The starting design is a nanobody directed at the relaxosome protein TraY from Gammaproteobacteria.

Target sequence: MRRMTTRPALGPCVSFKLDEDTHLKLVNAKERSGRSKAGEVVLRVKDHLLRYPDFYPTVTYKSVSFGPVVMARFDEDTNKKLIAAKNKSNRSKSHEVYLRLKAHLFEFPDFYSSEVEVIRRSVSET

Starting nanobody: QVQLQESGGGLVQAGGSLRLSCAASGNRRSIAVLGWYRQAPGKEREFVAAISRRGSIEYADSVKGRFTISRDNAKNTVYLQMNSLKPEDTAVYYCASTSVGYWGQGTQVTVSS

Predicted complex (target, then binder):
Amino acid sequence: MRRMTTRPALGPCVSFKLDEDTHLKLVNAKERSGRSKAGEVVLRVKDHLLRYPDFYPTVTYKSVSFGPVVMARFDEDTNKKLIAAKNKSNRSKSHEVYLRLKAHLFEFPDFYSSEVEVIRRSVSET
Amino acid sequence: QVQLQESGGGLVQAGGSLRLSCAASGNRRSIAVLGWYRQAPGKEREFVAAISRRGSIEYADSVKGRFTISRDNAKNTVYLQMNSLKPEDTAVYYCASTSVGYWGQGTQVTVSS
């Protein structure tokens, strides 16, 4: 039997900096979606982990030294997947999130929770 | 398993044009974002252009206004139209599945002055 709690099951906070271009894309996306910046990050990273359990980009951008700081907390399942991915890639957790967010914003300038389900079903039906 | 097959390279005089093609196959996620990279002898491989299945496009500054990337989703083929070619564009051009790190074998583009 699953125990119910009064607060969400949250993983540790992940904090990272964004380059100017990625931050602009994130802000524009969140303004159109109506989510918080953190909410946009969580949704997109969760989706990216589903699409790419292991992520081997052709370009591995370095961690950003200066820029806006973004923080996000992931649910337990997403956090487990993120830790597995970062261990396999030999990246830090924050670097893993950064790279995945950057890639996701390029592929999906706008992203909605219904788009996640539609994308899954449309690809399987077409 | 993704497969990428480039074609369309060759020798062309400065100011000329070439159109590169990349036929891609693989699962839908491995070919969702395709791009072109190039490597001149003795230099690092550099980004040229990328396109997503949804139509998002990005260019390197050095090729903006001269190169055009496009994609035919029905054929899973990406094209790079290269106009106003310069000797500095001489390189092996690679098609890439940018999210999974697969590269084609490359096609030589040589621009003579």

Numbering runs sequentially along each chain, without an antibody scheme. Binding was never measured; every structure and outcome here is a computed prediction.

The nanobody covers two patches. At the first, its Arg29, Ser99 and Val100 meet target Tyr52, while its Thr98 and Gly101 form backbone hydrogen bonds with target Thr58 and Tyr56. At the second, its Val33, Ala50, Ser56 and Glu58 surround target Phe106, and its Arg54 lies against target Phe108. This is the first working design.

## Candidate 1

Editing Ser99 to Met in CDR3 gives a nanobody predicted to bind more tightly. Serine reaches only target Tyr52, whereas methionine also meets Phe55 and Ala103. Its long, flexible, nonpolar side chain probably fills a hydrophobic recess. Met99 enters the working design.

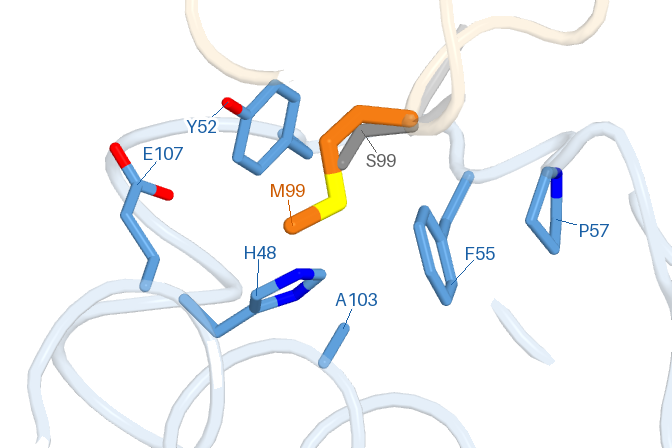
Ser99 (gray) to Met (orange), with target residues including Tyr52, Phe55 and Ala103 in blue. These views use one predicted model apiece and draw its polar contacts as dashes; the text goes by what most predictions agree on, which may be fewer bonds.

## Candidate 2

With Met99 to Ile, predicted binding is weaker. Isoleucine keeps target Tyr52 but loses Phe55 and Ala103. It is also hydrophobic, but shorter and branched near the backbone, so reach seems to matter. Met99 stays.

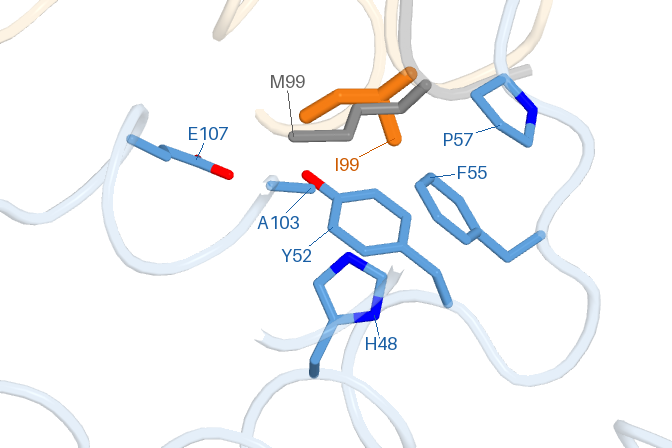
Met99 to Ile beside target Tyr52, Phe55 and Ala103.

## Candidate 3

Leu34 to Met in CDR1, with Met99 to Trp and Val100 to Gly in CDR3, is predicted to bind far more weakly. No reliable complex emerges. Beforehand, Leu34 has no consistent target contact, Met99 occupies the recess, and Val100 only grazes target Tyr56 and Pro57. Added bulk or a looser loop could be responsible, but the effects cannot be separated. All are dropped.

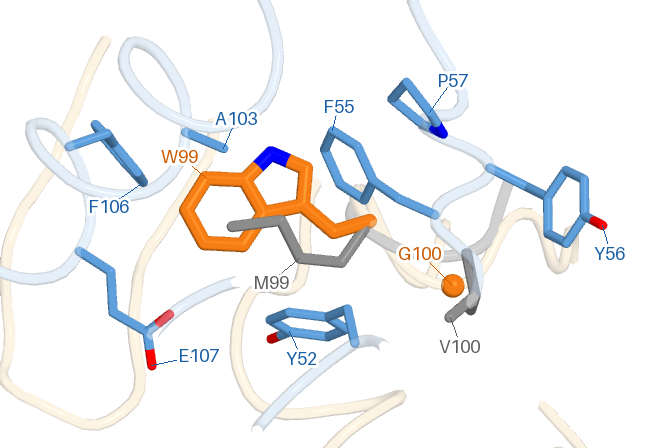
Met99 to Trp and Val100 to Gly near target Tyr52, Phe55, Tyr56 and Pro57.

## Candidate 4

Val33 to Leu in CDR1 weakens predicted binding sharply. Valine sits against target Phe106 and Glu107; with leucine, the nanobody cannot be placed with confidence. The space may be too tight for a longer side chain. Val33 stays.

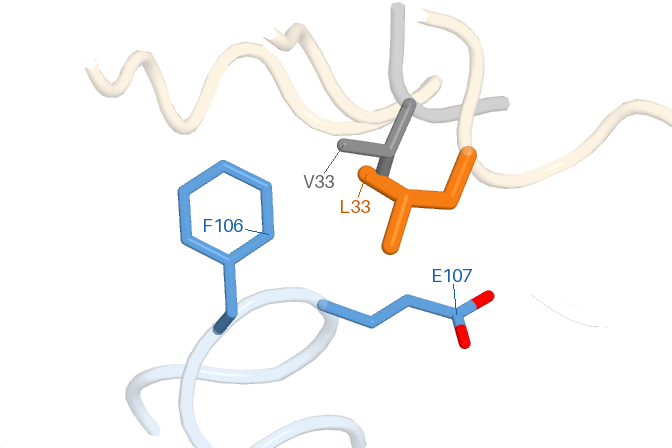
Val33 to Leu with target Phe106 and Glu107.

## Candidate 5

Arg29 to Phe in CDR1 is predicted to bind more tightly. Both residues lie against target Arg51 and Tyr52 and hydrogen-bond to Tyr52 through the backbone. Arginine, however, puts a positive charge beside Arg51. The neutral ring likely relieves that repulsion while preserving the packing. Phe29 is carried forward.

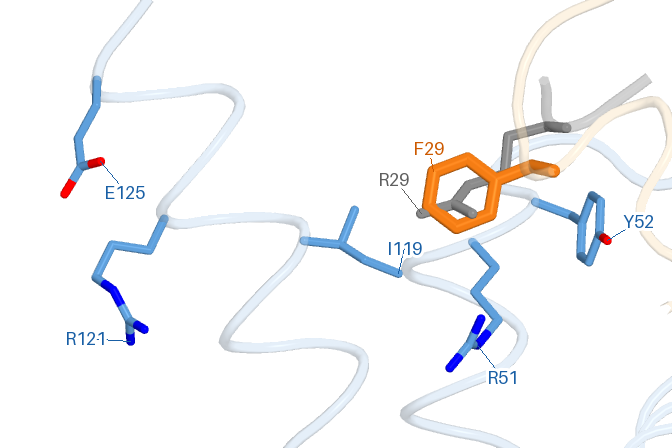
Arg29 to Phe beside target Arg51 and Tyr52.

## Candidate 6

Val100 to Ala in CDR3 leads to weaker predicted binding. Valine contacts target Tyr52 in the working design, while alanine merely brushes Tyr56. A methyl group may offer too little nonpolar bulk here. Val100 stays.

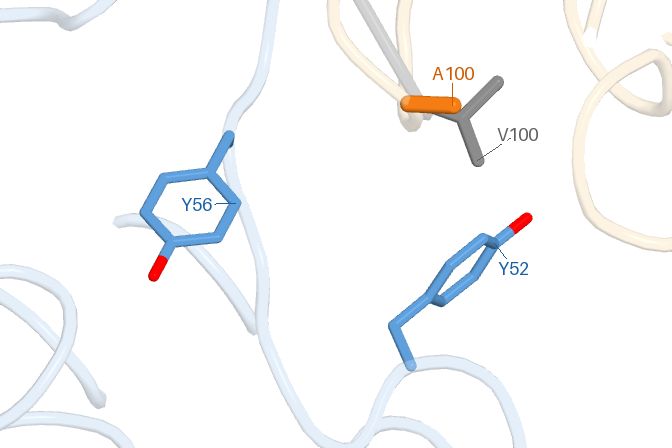
Val100 to Ala near target Tyr52 and Tyr56.

## Candidate 7

Ile51 to Val in CDR2 leaves predicted binding about the same. Either residue only skims target Phe106, so losing a carbon plausibly matters little. Binder Arg28 also comes near the like-charged target Arg51, at no evident net cost. The edit is not kept.

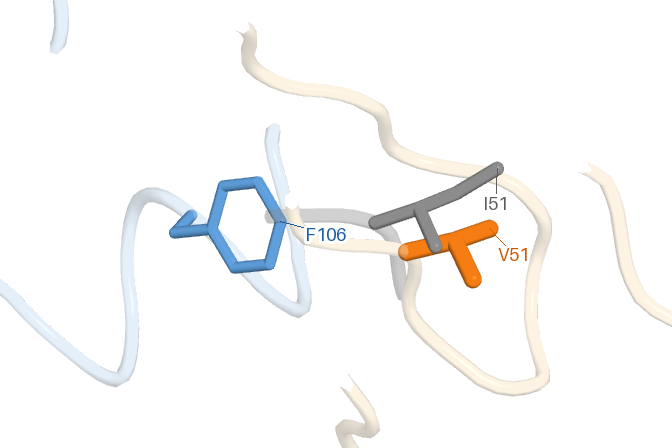
Ile51 to Val near target Phe106.

## Candidate 8

Arg28 to Phe in CDR1, together with Arg54 to Tyr and Ile57 to Phe in CDR2, is predicted to bind more weakly. Position 28 loses its contact with target Ile119. Tyr54 keeps arginine's contact with target Phe108, and position 57 remains marginal to target Phe106. The rings add no new contacts, though no single edit can be blamed. None is kept.

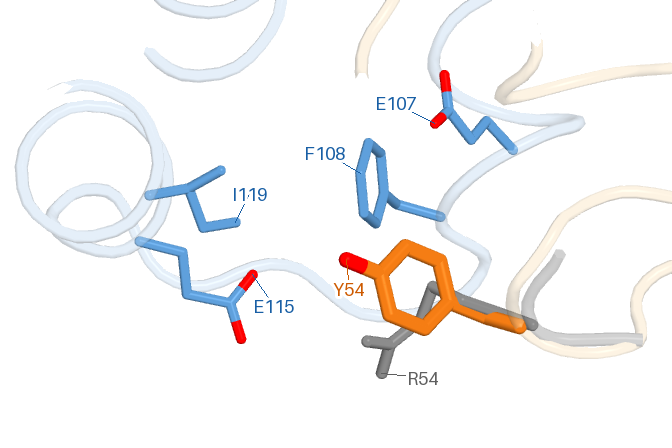
Arg54 to Tyr with target Phe108 and Glu115.

## Candidate 9

After Val100 to Phe, the nanobody is predicted to bind much more weakly. The ring contacts target Tyr52 as valine does, but binder Phe29 loses its packing against Tyr52, and binder Ser52 parts from target Glu107. The extra bulk seems to disturb both patches. Val100 stays.

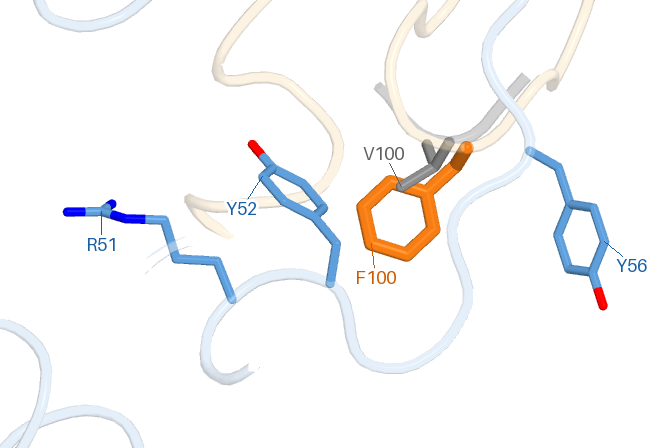
Val100 to Phe near target Arg51, Tyr52 and Tyr56.

## Candidate 10

Ser56 to Lys in CDR2 brings a large drop in predicted binding. Serine rests against target Phe106 and hydrogen-bonds to its backbone; lysine yields no trustworthy arrangement. A long, charged side chain probably cannot reproduce that close polar contact. Ser56 stays.

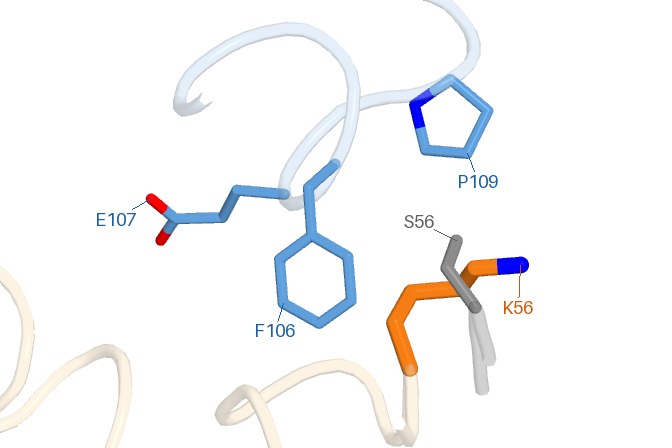
Ser56 to Lys beside target Phe106, Glu107 and Pro109.

## Candidate 11

Met99 to Thr is predicted to bind more weakly. Threonine retains target Tyr52 and Phe55 but misses Ala103. Like isoleucine, it is short and branched, and presumably underfills the recess. Met99 stays.

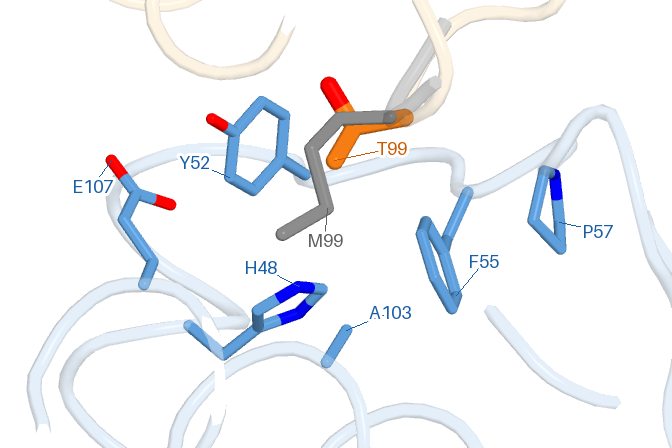
Met99 to Thr with target Tyr52, Phe55 and Ala103.

## Candidate 12

Combining Ala50 to Glu, Ser52 to Asn and Ser56 to Pro in CDR2 makes predicted binding far weaker. The original residues contact target Phe106 and Glu107, but the edited nanobody has no dependable placement. Proline lacks serine's hydroxyl, and glutamate brings negative charge toward a patch containing Glu107. Any of the edits could contribute, and all are dropped.

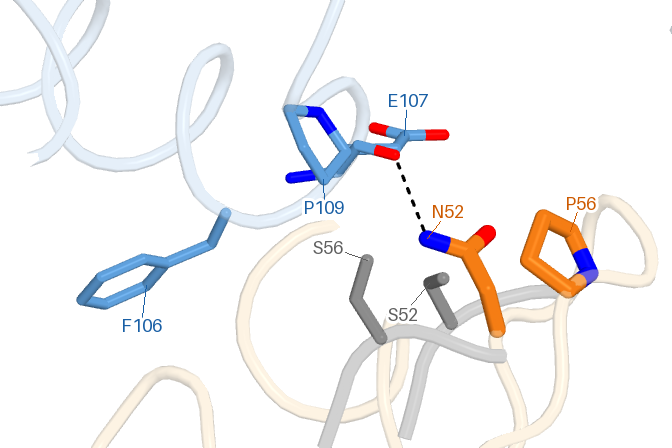
Ser52 to Asn and Ser56 to Pro near target Phe106, Glu107 and Pro109.

## Candidate 13

Met99 to Trp, now alone, is predicted to bind far more weakly. Tryptophan keeps target Tyr52, Phe55 and Ala103, adds Pro57, and forms a backbone hydrogen bond with Tyr56. Binder Thr98 also gains a hydrogen bond to target Thr58. These contacts do not explain the loss; the rigid rings may strain the fit. Met99 stays.

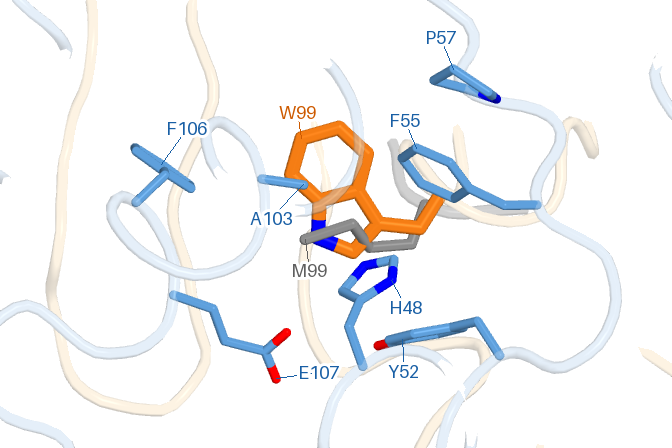
Met99 to Trp among target Tyr52, Phe55, Pro57 and Ala103.

## Candidate 14

Predicted binding is much weaker with Val33 to Met. Valine's fit against target Phe106 and Glu107 gives way to an uncertain complex. Flexible methionine fares like leucine, suggesting little room for extra length. Val33 stays.

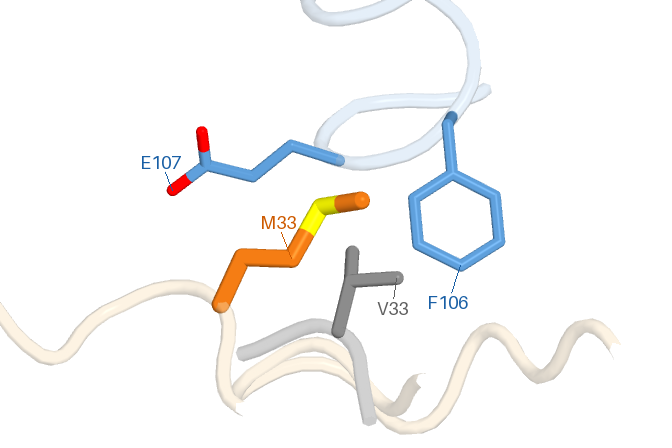
Val33 to Met with target Phe106 and Glu107.

## Candidate 15

Met99 to Tyr is predicted to bind far more weakly. Tyrosine keeps methionine's partners and hydrogen-bonds to the backbones of target Tyr56 and Ala103. Binder Phe47 gains contact with target Val59 and binder Thr98 a hydrogen bond to target Thr58, but binder Ala50 loses target Phe106. Accommodating a ring may shift the nanobody unfavorably despite the added bonds. Met99 stays.

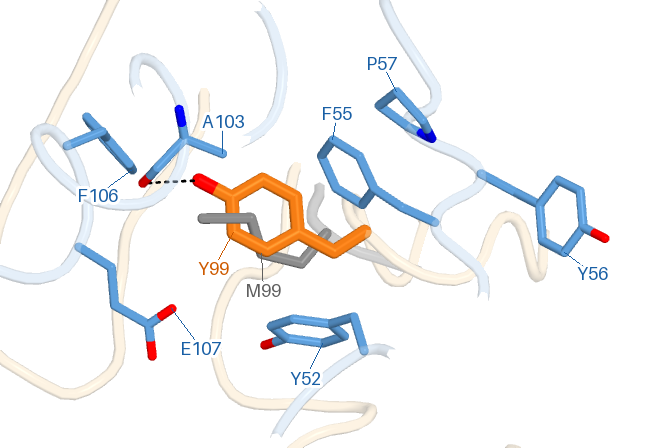
Met99 to Tyr among target Tyr52, Phe55, Tyr56 and Ala103.

## Candidate 16

Ala50 to Gln in CDR2 tightens predicted binding. Both residues contact target Phe106, so no new partner explains the gain. Glutamine may cover more of the ring without adding charge. Gln50 joins the working design.

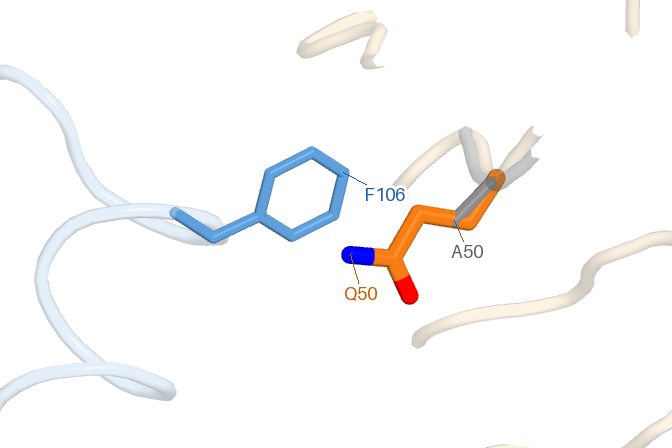
Ala50 to Gln beside target Phe106.

## Candidate 17

With Arg54 to Ile in CDR2, plus Thr98 to Val and Val100 to Ile in CDR3, the nanobody is predicted to bind more tightly. Ile54 keeps the contact with target Phe108, a plausible partner for a nonpolar side chain. Val98 preserves the backbone bond to target Thr58, while Ile100 gives up target Tyr52 and only grazes Tyr56. Binder Ser56 now also reaches target Pro109, and binder Met99 reaches target Glu107. The fit may improve overall, but the credit cannot be divided. All three edits are kept.

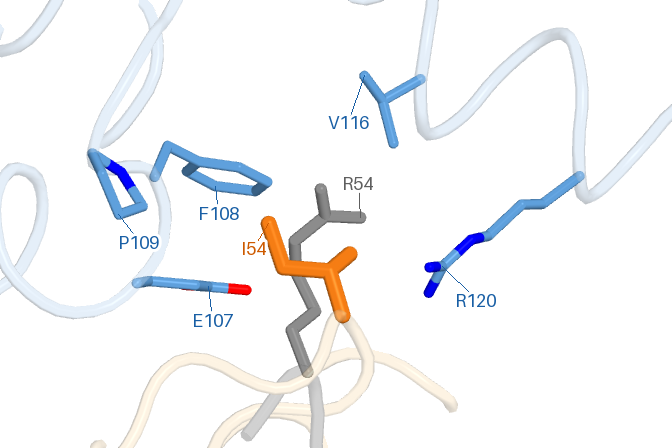
Arg54 to Ile near target Glu107, Phe108 and Pro109.

## The final design

Candidate 17 is the best overall, carrying Phe29, Gln50, Ile54, Val98, Met99 and Ile100. It is predicted to bind far more tightly than the start, with a confidently modelled interface.

Final nanobody: QVQLQESGGGLVQAGGSLRLSCAASGNRFSIAVLGWYRQAPGKEREFVAQISRIGSIEYADSVKGRFTISRDNAKNTVYLQMNSLKPEDTAVYYCASVMIGYWGQGTQVTVSS

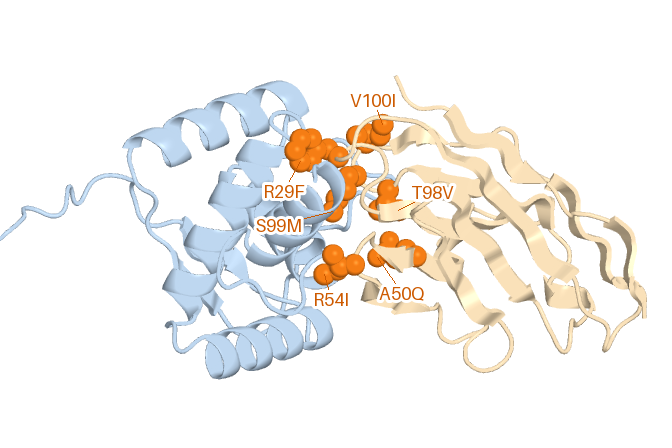
The final complex, with the target pale blue, the binder pale orange and side chains that differ from the start as orange spheres.

## What TraY asks of a binder

Around target Tyr52, Phe55 and Ala103, the predictions favor a long, flexible, nonpolar side chain at binder position 99, with methionine ahead of short residues and aromatic rings. Beside target Arg51, they prefer a neutral ring at 29 to a positive charge. Position 100 suits a medium aliphatic residue over alanine or phenylalanine. Backbone hydrogen bonds from binder 98 and 101 to target Thr58 and Tyr56 persist, supported by the nanobody's framework residues Tyr37 and Trp103.

Around target Phe106, the predictions favor compact valine at binder 33, hydrogen-bonding serine at 56 and neutral glutamine at 50. Isoleucine at 54 appears compatible with target Phe108, although it is tested only in combination. They argue against lengthening 33 or 56 and against rings at 99 or 100, even where a larger residue adds contacts.